Biochemist: An arginine juts from a strand of our target, the starch-binding CBM20 domain of Bacillus cyclomaltodextrin glucanotransferase. How does the antibody Fv meet it?

The target sequence: ILTGDQVTVRFVINNASTTLGQNIYLTGNVAELGNWSTGSTAIGPAFNQVIHQYPTWYYDVSVPAGKELEFKFFKKNGSTITWEGGSNHKFTTPASGTATVTVNWQ

The starting Fv: VH: EVQLVQSGAEVKKPGSSVKVSCKASGGTFRSYLYSWVRQAPGQGLEWMGAIFLLFGDLNYAQKFQGRVTITADESTSTAYMELSSLRSEDTAVYYCARMGRNRNYFDYWGQGTLVTVSS VL: NFMLTQPHSVSESPGKTVTISCTRSSGSIDAYEVQWYQQRPGSAPTTVIYENDKRASGVPDRFSGSIDSSSNSASLTISGLKTEDEADYYCQSLDGRTGTIIFGGGTKLTVL

Structure prediction before any mutation:
């Protein structure tokens, strides 16, 4: 168990179109991803950095190394939540360095 | 404390190139995205491009594609912007600016570097 | 890319309130966050408002930001104007189609 060891993962979501007032958020099975909260500890609101173009969004998040992550994106407009469909995404983080995981809005 | 210190003012002839440096202190250099923004005299701010070493990202504004080269040296925590084929309209103050991770805004700015292009 | 249009200049008396507009020409103002920068003569810009309505550290609460979706615009509002507020102000957003940081044309605020 590697407590304190972290890696930076770029989470990329394609085809995540939004309507007026919606923003894209990420949550998942570790504290660094908000422990499945859709509240203040979720990752977001998403903004495109200068690296990707709408409707692709990304987040760079420090998460535990060597860990199987489960995660999912949701759209939020005030109190209204719209989840991705389908099963949670899964990704096992590397032991060191960085990683990119790319998924499509389901 | 984060600080961005840029190289000194330069006077250049048309057709030449200029390379401006931006030394960052405070924080982990490779973990932030560094942009270059210029401002011609009496004019507004204009984004030129950005580099992010952690993921190897590099992006240029279309207007400057082919003339601008942005690089970085992690060992010296220094970002560079080189602009080639200089013209008089390239006379401007050139700023480096740091973007927070997962942010679309600048949290720190360098002091600016005046580049004057004249014959 | 879209444009962010600001009034060229605004002026108001000390103690009064001024609002500087920033109108997006195409696409929705709500698509990406809007930031506001202050630039005093001879100085680098500094962040005043980020993420539409959040004040940067050390910025007085008399500065506020807002978004108006119906006019497709953002606004910077400065109440209780002081002479030290005299500066150029720039709004900024992101063009997600090209990955480009877009600045407004800038507004010169004069406090008379």
């Amino acid at each position: 168990i590697l407590t304190g060891d972290q890696v930076t993962v770029r989470f990329v979501i394609n085809n995540a179109s939004t309507t007026l007032g919606q923003n894209i958020y990420l949550t998942g099975n570790v504290a660094e991803l908000g422990n499945w909260s859709t509240g203040s500890t979720a990752i977001g609101p998403a903004f495109n950095q200068v690296i990707h173009q709408y409707p692709t969004w990304y987040y760079d998040v420090s998460v535990p190394a060597g860990k199987e992550l489960e995660f999912k994106f949701f759209k939020k407009n005030g109190s209204t939540i719209t989840w991705e469909g389908g099963s949670n995404h899964k990704f096992t983080t590397p032991a060191s360095g960085t990683a990119t995981v790319t998924v499509n809005w389901q | 404390e984060v600080q961005l210190v840029q190289s000194g003012a330069e006077v250049k002839k048309p057709g030449s190139s200029v390379k401006v440096s931006c030394k960052a202190s405070g924080g982990t250099f490779r973990s932030y995205l560094y942009s270059w923004v210029r401002q011609a005299p009496g004019q507004g701010l204009e984004w030129m491009g950005a580099i992010f070493l952690l993921f190897g990202d590099l992006n240029y504004a279309q207007k400057f594609q082919g003339r601008v080269t942005i690089t970085a040296d992690e060992s010296t925590s220094t970002a560079y912007m080189e602009l080639s084929s200089l013209r008089s309209e390239d006379t401007a103050v050139y700023y480096c600016a740091r973007m927070g991770r997962n942010r679309n805004y600048f949290d720190y700015w360098g002091q600016g570097t005046l580049v004057t292009v004249s014959s | 890319n879209f444009m962010l249009t600001q009034p060229h200049s605004v002026s108001e008396s000390p103690g009064k309130t001024v609002t500087i507009s920033c109108t997006r020409s195409s696409g929705s103002i709500d698509a990406y966050e809007v930031q506001w920068y202050q630039q005093r003569p001879g100085s680098a810009p500094t962040t005043v408002i980020y993420e539409n309505d959040k004040r940067a550290s050390g910025v007085p609460d008399r500065f506020s930001g807002s978004i108006d979706s119906s006019s497709n615009s953002a606004s910077l509002t400065i109440s209780g104007l002081k002479t030290e507020d005299e500066a150029d102000y720039y709004c900024q957003s992101l063009d997600g189609r090209t990955g480009t940081i877009i600045f407004g044309g800038g507004t010169k605020l004069t406090v008379l």

Structural biologist: That is R10, which forms a salt bridge with HC D57 and lies against HC F55. HC and LC mark the antibody's heavy and light chains, each numbered sequentially, and residues without a prefix are the target's. Every structure and binding effect we discuss is predicted by computation, not measured in a laboratory.

Biochemist: The first design is HC D57Y, in CDR-H2. Besides pairing with R10, the aspartate touches I51. Is the variant predicted to bind more tightly than the start?

Structural biologist: No, about as tightly. The Fv adopts a different pose, with the tyrosine against P45 and F47, so new packing may offset the lost salt bridge. The start remains the parent, meaning the best design so far.

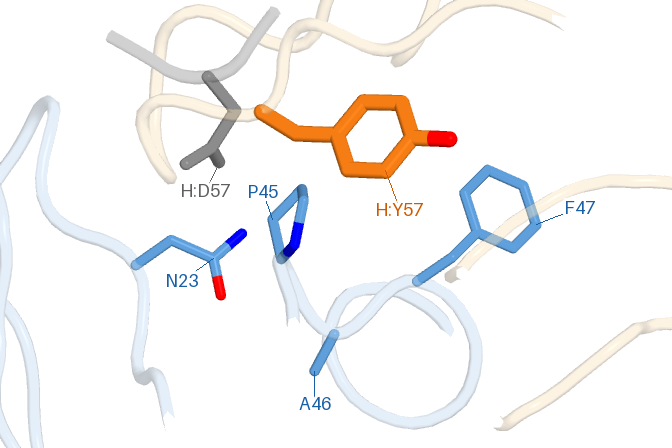
HC D57Y near target N23, P45, A46 and F47, with the old binder laid onto the new pose, the old side chain gray, the new one orange and target residues blue. Here and below, any dashes link polar atoms that lie close in one sampled model; the discussion ignores those that don't recur across predictions.

Biochemist: Take HC R103T with LC A31I and LC Y32A. The arginine grazes Q49, the alanine has no steady partner, and the tyrosine brushes F47 and W57. How should this rank against the parent in predicted binding?

Structural biologist: Probably below it. The threonine's backbone hydrogen-bonds to Q49, the isoleucine meets Y54, and the new alanine makes no lasting contact. The pose shifts, loosening HC contacts with T8, D60 and S62, but no single replacement can be blamed.

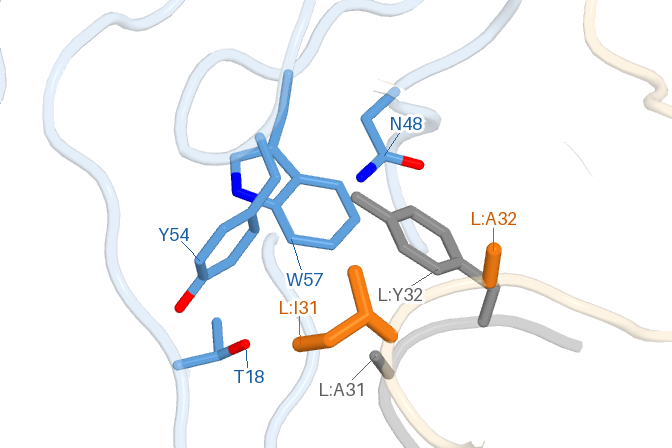
LC A31I and LC Y32A with target T18, N48, Y54 and W57.

Biochemist: HC F55, in CDR-H2, rests on T8, R10, D60 and T98. Does modelled binding survive HC F55S intact?

Structural biologist: No, it weakens greatly, and the Fv can no longer be placed reliably. Serine is presumably too small and polar to replace a ring that spans neighbouring strands.

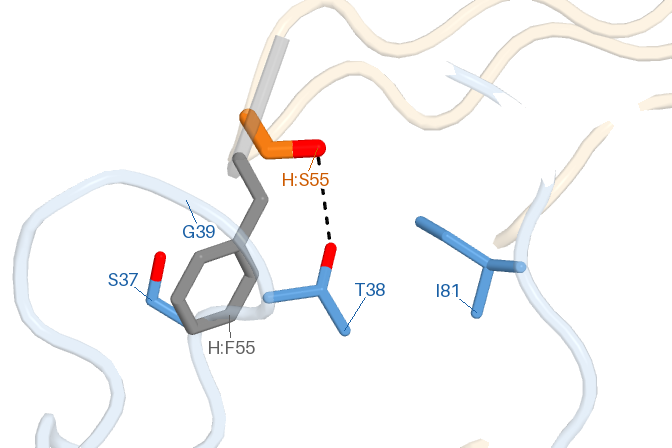
HC F55S near target S37, T38, G39 and I81, with the old binder laid onto the new pose.

Biochemist: Now LC A31H in CDR-L1, with LC R97S and LC I101L in CDR-L3. Of the old residues, only the arginine has even a light contact, at Q53. Say whether this raises predicted binding.

Structural biologist: It does, and this becomes the parent. The histidine packs against Y54 and hydrogen-bonds to it, the leucine reaches V50, and the serine just skims Q53. In the shifted pose, LC Y32 also meets Y54 and HC N102 meets F47, while HC R101 loses its bond to S62. A broader hold on the loop from F47 to Y54 likely helps, though the replacements share the credit.

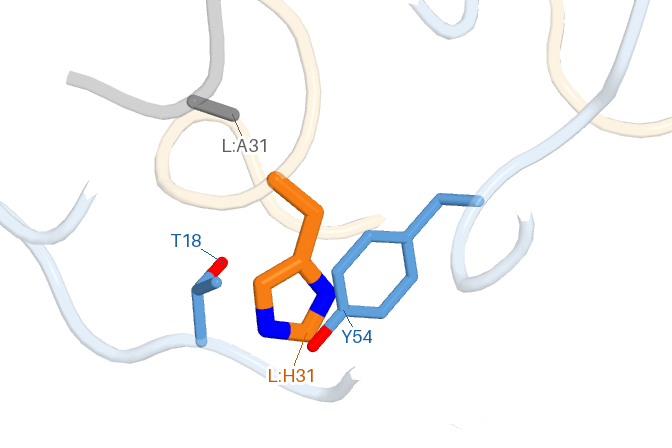
LC A31H with target T18 and Y54.

Biochemist: LC G99, in CDR-L3, hardly reaches V50 and Q53. Is LC G99T expected to bind more tightly than the parent?

Structural biologist: Yes, more tightly, and it carries forward. Threonine lies against V50, I51 and H52 and hydrogen-bonds to Q53. It seems to fill space that glycine leaves empty.

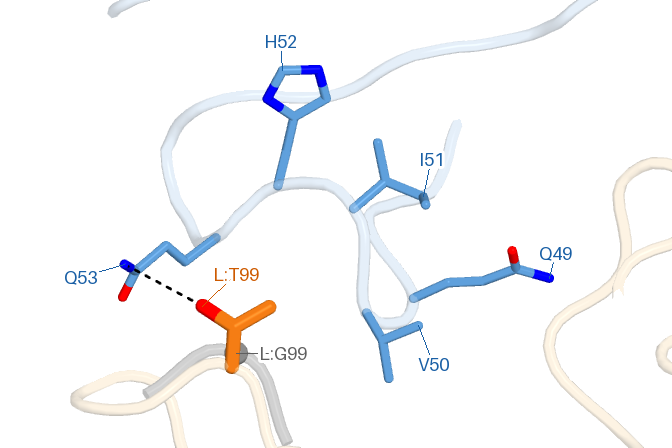
LC G99T beside the target loop from Q49 to Q53.

Biochemist: LC D30, in CDR-L1, sits against L20. Where do the predictions rank LC D30Y?

Structural biologist: Above the parent, which it replaces. Tyrosine covers both T19 and L20, and a ring plausibly suits that leucine better than a carboxylate does. LC H31 also gains a hydrogen bond to the T18 backbone, and HC L33 settles onto V50 and I51.

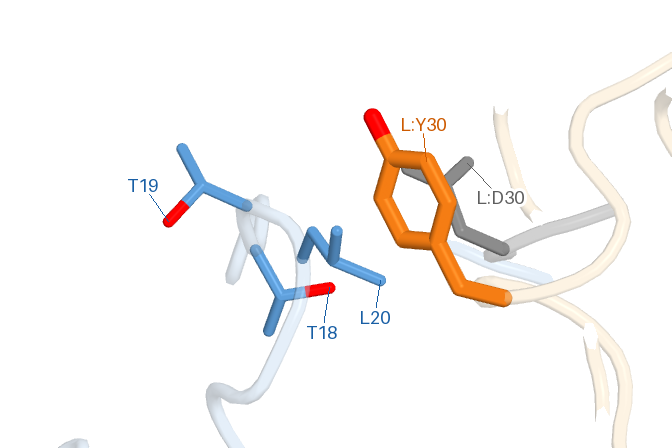
LC D30Y with target T18, T19 and L20.

Biochemist: LC S97 only skims Q53. Does computed binding survive LC S97H?

Structural biologist: Yes, intact but no better, so serine stays. The histidine bonds to Q53 through its own backbone, which may explain why the larger side chain adds little.

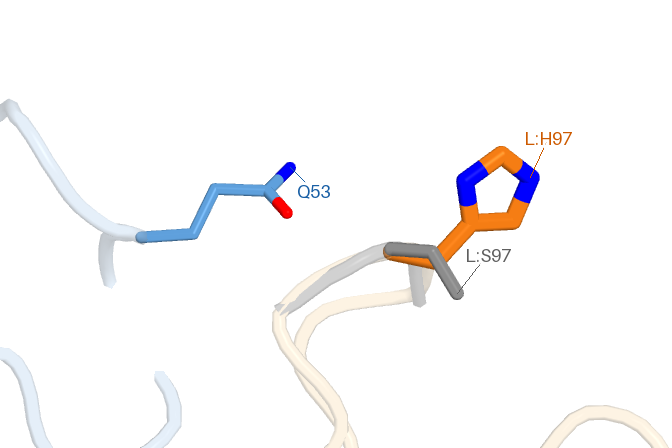
LC S97H with target Q53.

Biochemist: Consider HC F52L, HC N102R and LC T99G. The phenylalanine grazes R10 and D60. The asparagine, in CDR-H3, touches F47 and Y59 and bonds to the D60 backbone, while the threonine holds V50 through Q53. Does the combination raise predicted binding?

Structural biologist: It doesn't; it lowers it. The leucine makes only glancing contacts, the arginine lies against I43 instead of the asparagine's partners, and glycine largely releases the loop. Undoing the helpful threonine probably costs something, but the effects are mixed together here.

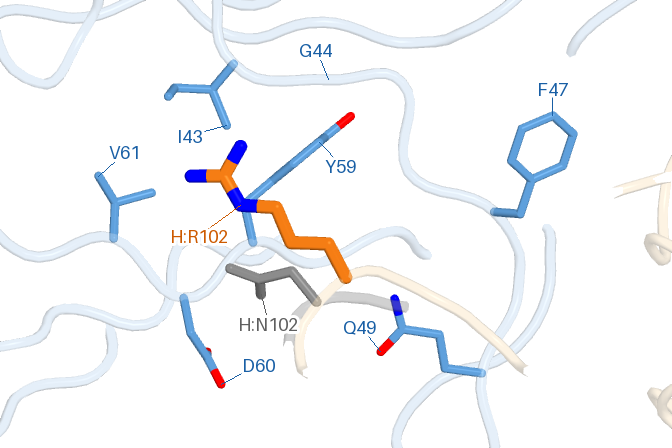
HC N102R with target I43, F47, Q49, Y59 and D60.

Biochemist: And HC N102R alone, replacing that asparagine at F47, Y59 and D60? Is it modelled to bind more tightly than the parent?

Structural biologist: No, less tightly. Arginine keeps Y59 and the D60 backbone bond but loses F47. Nearby HC N104 loses F47 too, along with its bond to the Q49 backbone. The longer side chain may disturb how CDR-H3 sits.

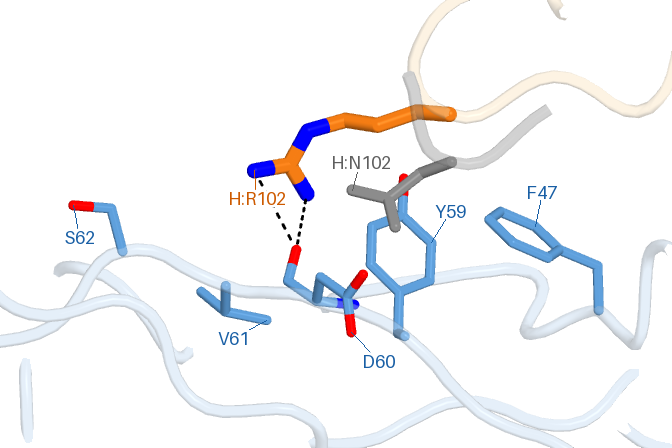
HC N102R with target F47, Y59, D60, V61 and S62.

Biochemist: Another design combines HC R101Y, HC N102K and HC R103H. HC R101 brushes T8 and S62, HC N102 bridges F47, Y59 and D60, and the HC R103 backbone bonds to Q49. How should its expected binding rank?

Structural biologist: Below the parent's. Tyrosine meets D60, histidine preserves the Q49 bond, and the lysine's backbone bonds to Y59. Packing on F47 is lost again, a plausible cause, though no replacement is isolated.

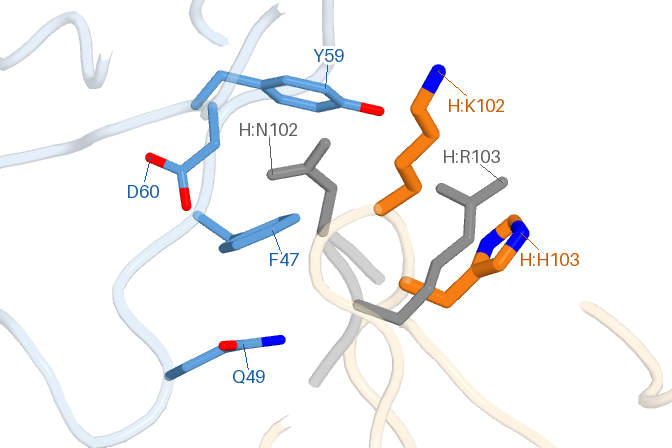
HC N102K and HC R103H with target F47, Q49, Y59 and D60.

Biochemist: What about HC L54M, HC N102G and LC Y30S? The leucine touches T8 and T98, the asparagine F47, Y59 and D60, and the tyrosine T19 and L20. Does predicted binding come through intact?

Structural biologist: No, it falls sharply. Methionine keeps the leucine's partners, but glycine scarcely reaches F47 and serine only grazes L20. Shrinking side chains at separate patches seems the likeliest explanation.

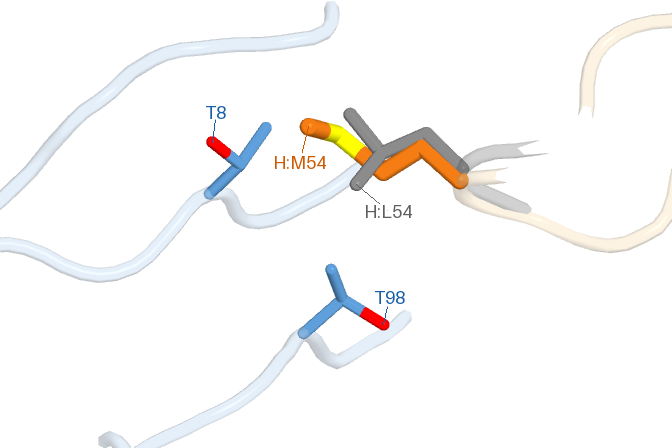
HC L54M with target T8 and T98.

Biochemist: LC L94, in CDR-L3, nestles among N48, V50 and Q53. Say whether LC L94H raises computed binding.

Structural biologist: It doesn't; binding is about flat, and leucine stays. Histidine instead packs against Q49 and bonds to its backbone, while HC N104 loses its own bond to that backbone. It looks like an even trade.

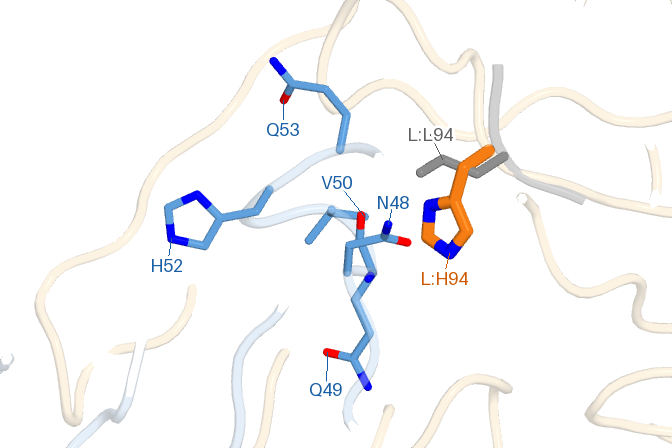
LC L94H with target N48, Q49, V50, H52 and Q53.

Biochemist: LC H31 lies against Y54 and hydrogen-bonds to both it and the T18 backbone. Is LC H31W predicted to bind more tightly?

Structural biologist: No, less tightly than the parent. Tryptophan still touches Y54 but makes neither bond, and new contacts from LC Y32 apparently cannot compensate. Histidine's compact ring may place its nitrogens better.

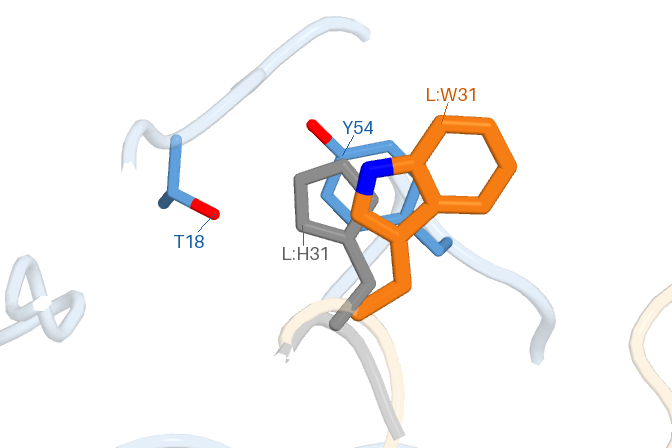
LC H31W with target T18 and Y54.

Biochemist: How do the predictions rank LC H31A, replacing the same histidine between T18 and Y54?

Structural biologist: Far below the parent. Alanine touches Y54 without the hydrogen bonds. LC Y30 also comes off L20, and LC T99 loses its bond to Q53, suggesting that the histidine helps position other LC residues.

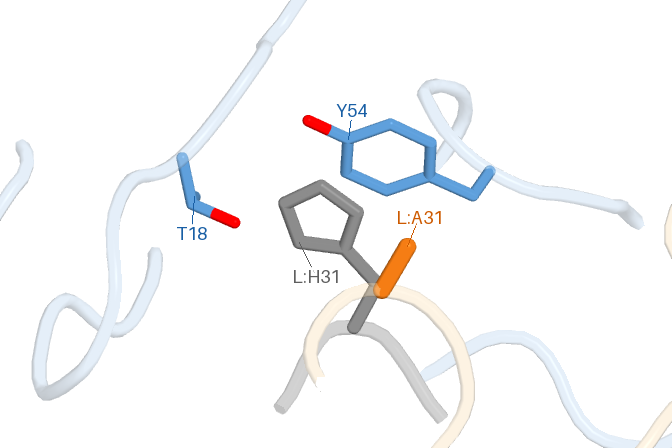
LC H31A with target T18 and Y54.

Biochemist: Take HC N102Y, HC N104I and LC T99Y. Both asparagines touch F47, the former also holding Y59 and D60 and the latter Q49. The threonine runs along V50 to Q53. Does modelled binding survive?

Structural biologist: No, it weakens greatly. No dependable pose emerges, so contacts cannot explain the result. Crowding by the rings and lost hydrogen bonds are both possible.

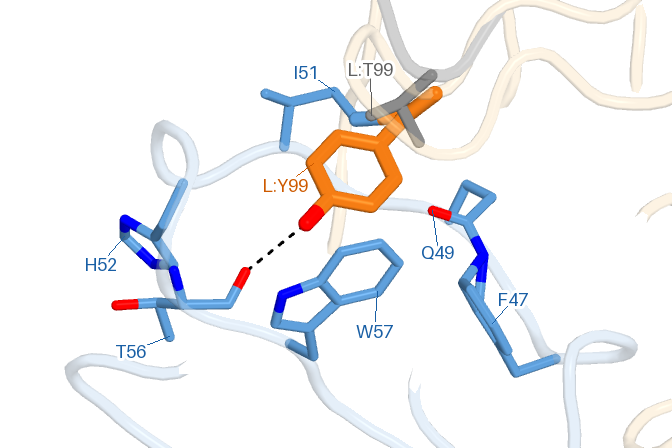
LC T99Y near target F47, Q49, I51, H52, T56 and W57, with the old binder laid onto the new pose.

Biochemist: LC T99L replaces the threonine that touches V50, I51 and H52 and bonds to Q53. Does it raise expected binding?

Structural biologist: It doesn't; binding is roughly level, so threonine stays. Leucine packs along the same stretch without the hydrogen bond. Filling this space may matter more than making that particular bond.

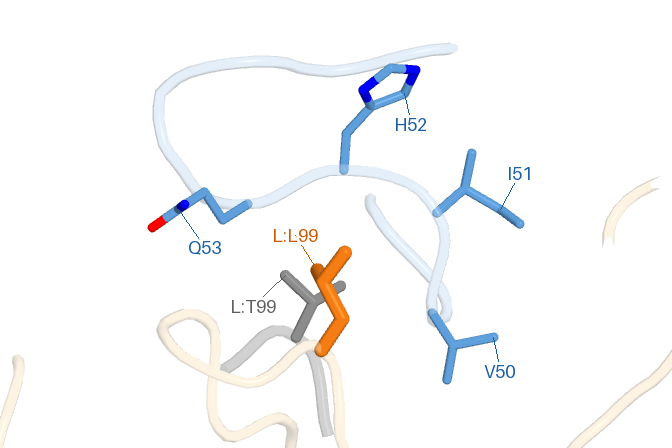
LC T99L with target V50, I51, H52 and Q53.

Biochemist: Which design is best overall?

Structural biologist: The one carrying LC D30Y, LC A31H, LC R97S, LC G99T and LC I101L, with HC unchanged. It is predicted to bind far better than the start, and its interface is modelled with confidence.

Its sequence: VH: EVQLVQSGAEVKKPGSSVKVSCKASGGTFRSYLYSWVRQAPGQGLEWMGAIFLLFGDLNYAQKFQGRVTITADESTSTAYMELSSLRSEDTAVYYCARMGRNRNYFDYWGQGTLVTVSS VL: NFMLTQPHSVSESPGKTVTISCTRSSGSIYHYEVQWYQQRPGSAPTTVIYENDKRASGVPDRFSGSIDSSSNSASLTISGLKTEDEADYYCQSLDGSTTTLIFGGGTKLTVL

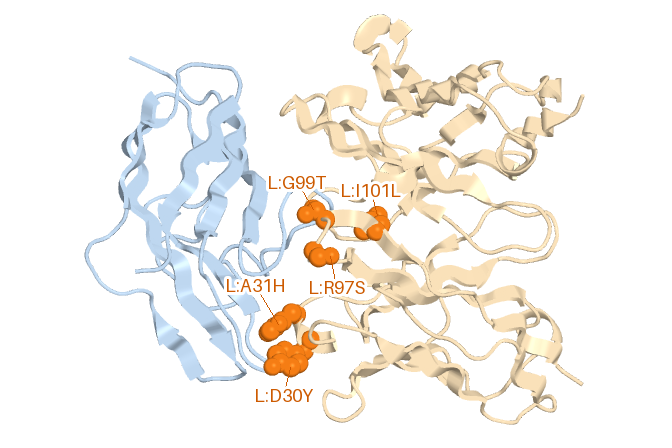
The whole final complex, with the target pale blue, the binder pale orange and side chains that differ from the start as orange spheres.

Biochemist: So what does this target want from a binder?

Structural biologist: The predictions favor a hold on both its strands and its loops. Over the strands, they favor the large hydrophobic ring of HC F55. The neighbouring salt bridge to R10 looks negotiable, at least in the starting design. Between F47, Y59 and D60, they favor the compact, polar HC N102.

On the loops, they favor an aromatic at LC 30 against T19 and L20, and a hydrogen-bonding histidine at LC 31 between T18 and Y54. Along V50 to Q53, LC 99 does best with a moderate side chain, either threonine or leucine. HC L33, LC L94 and LC L101 surround V50 with hydrophobic packing, although LC 94 tolerates histidine, as does the peripheral LC 97.

They argue against serine at HC 55, arginine at HC 102, alanine or tryptophan at LC 31, and glycine at LC 99. Lysine, glycine or tyrosine at HC 102 and tyrosine at LC 99 also look risky, though that evidence comes only from combined replacements.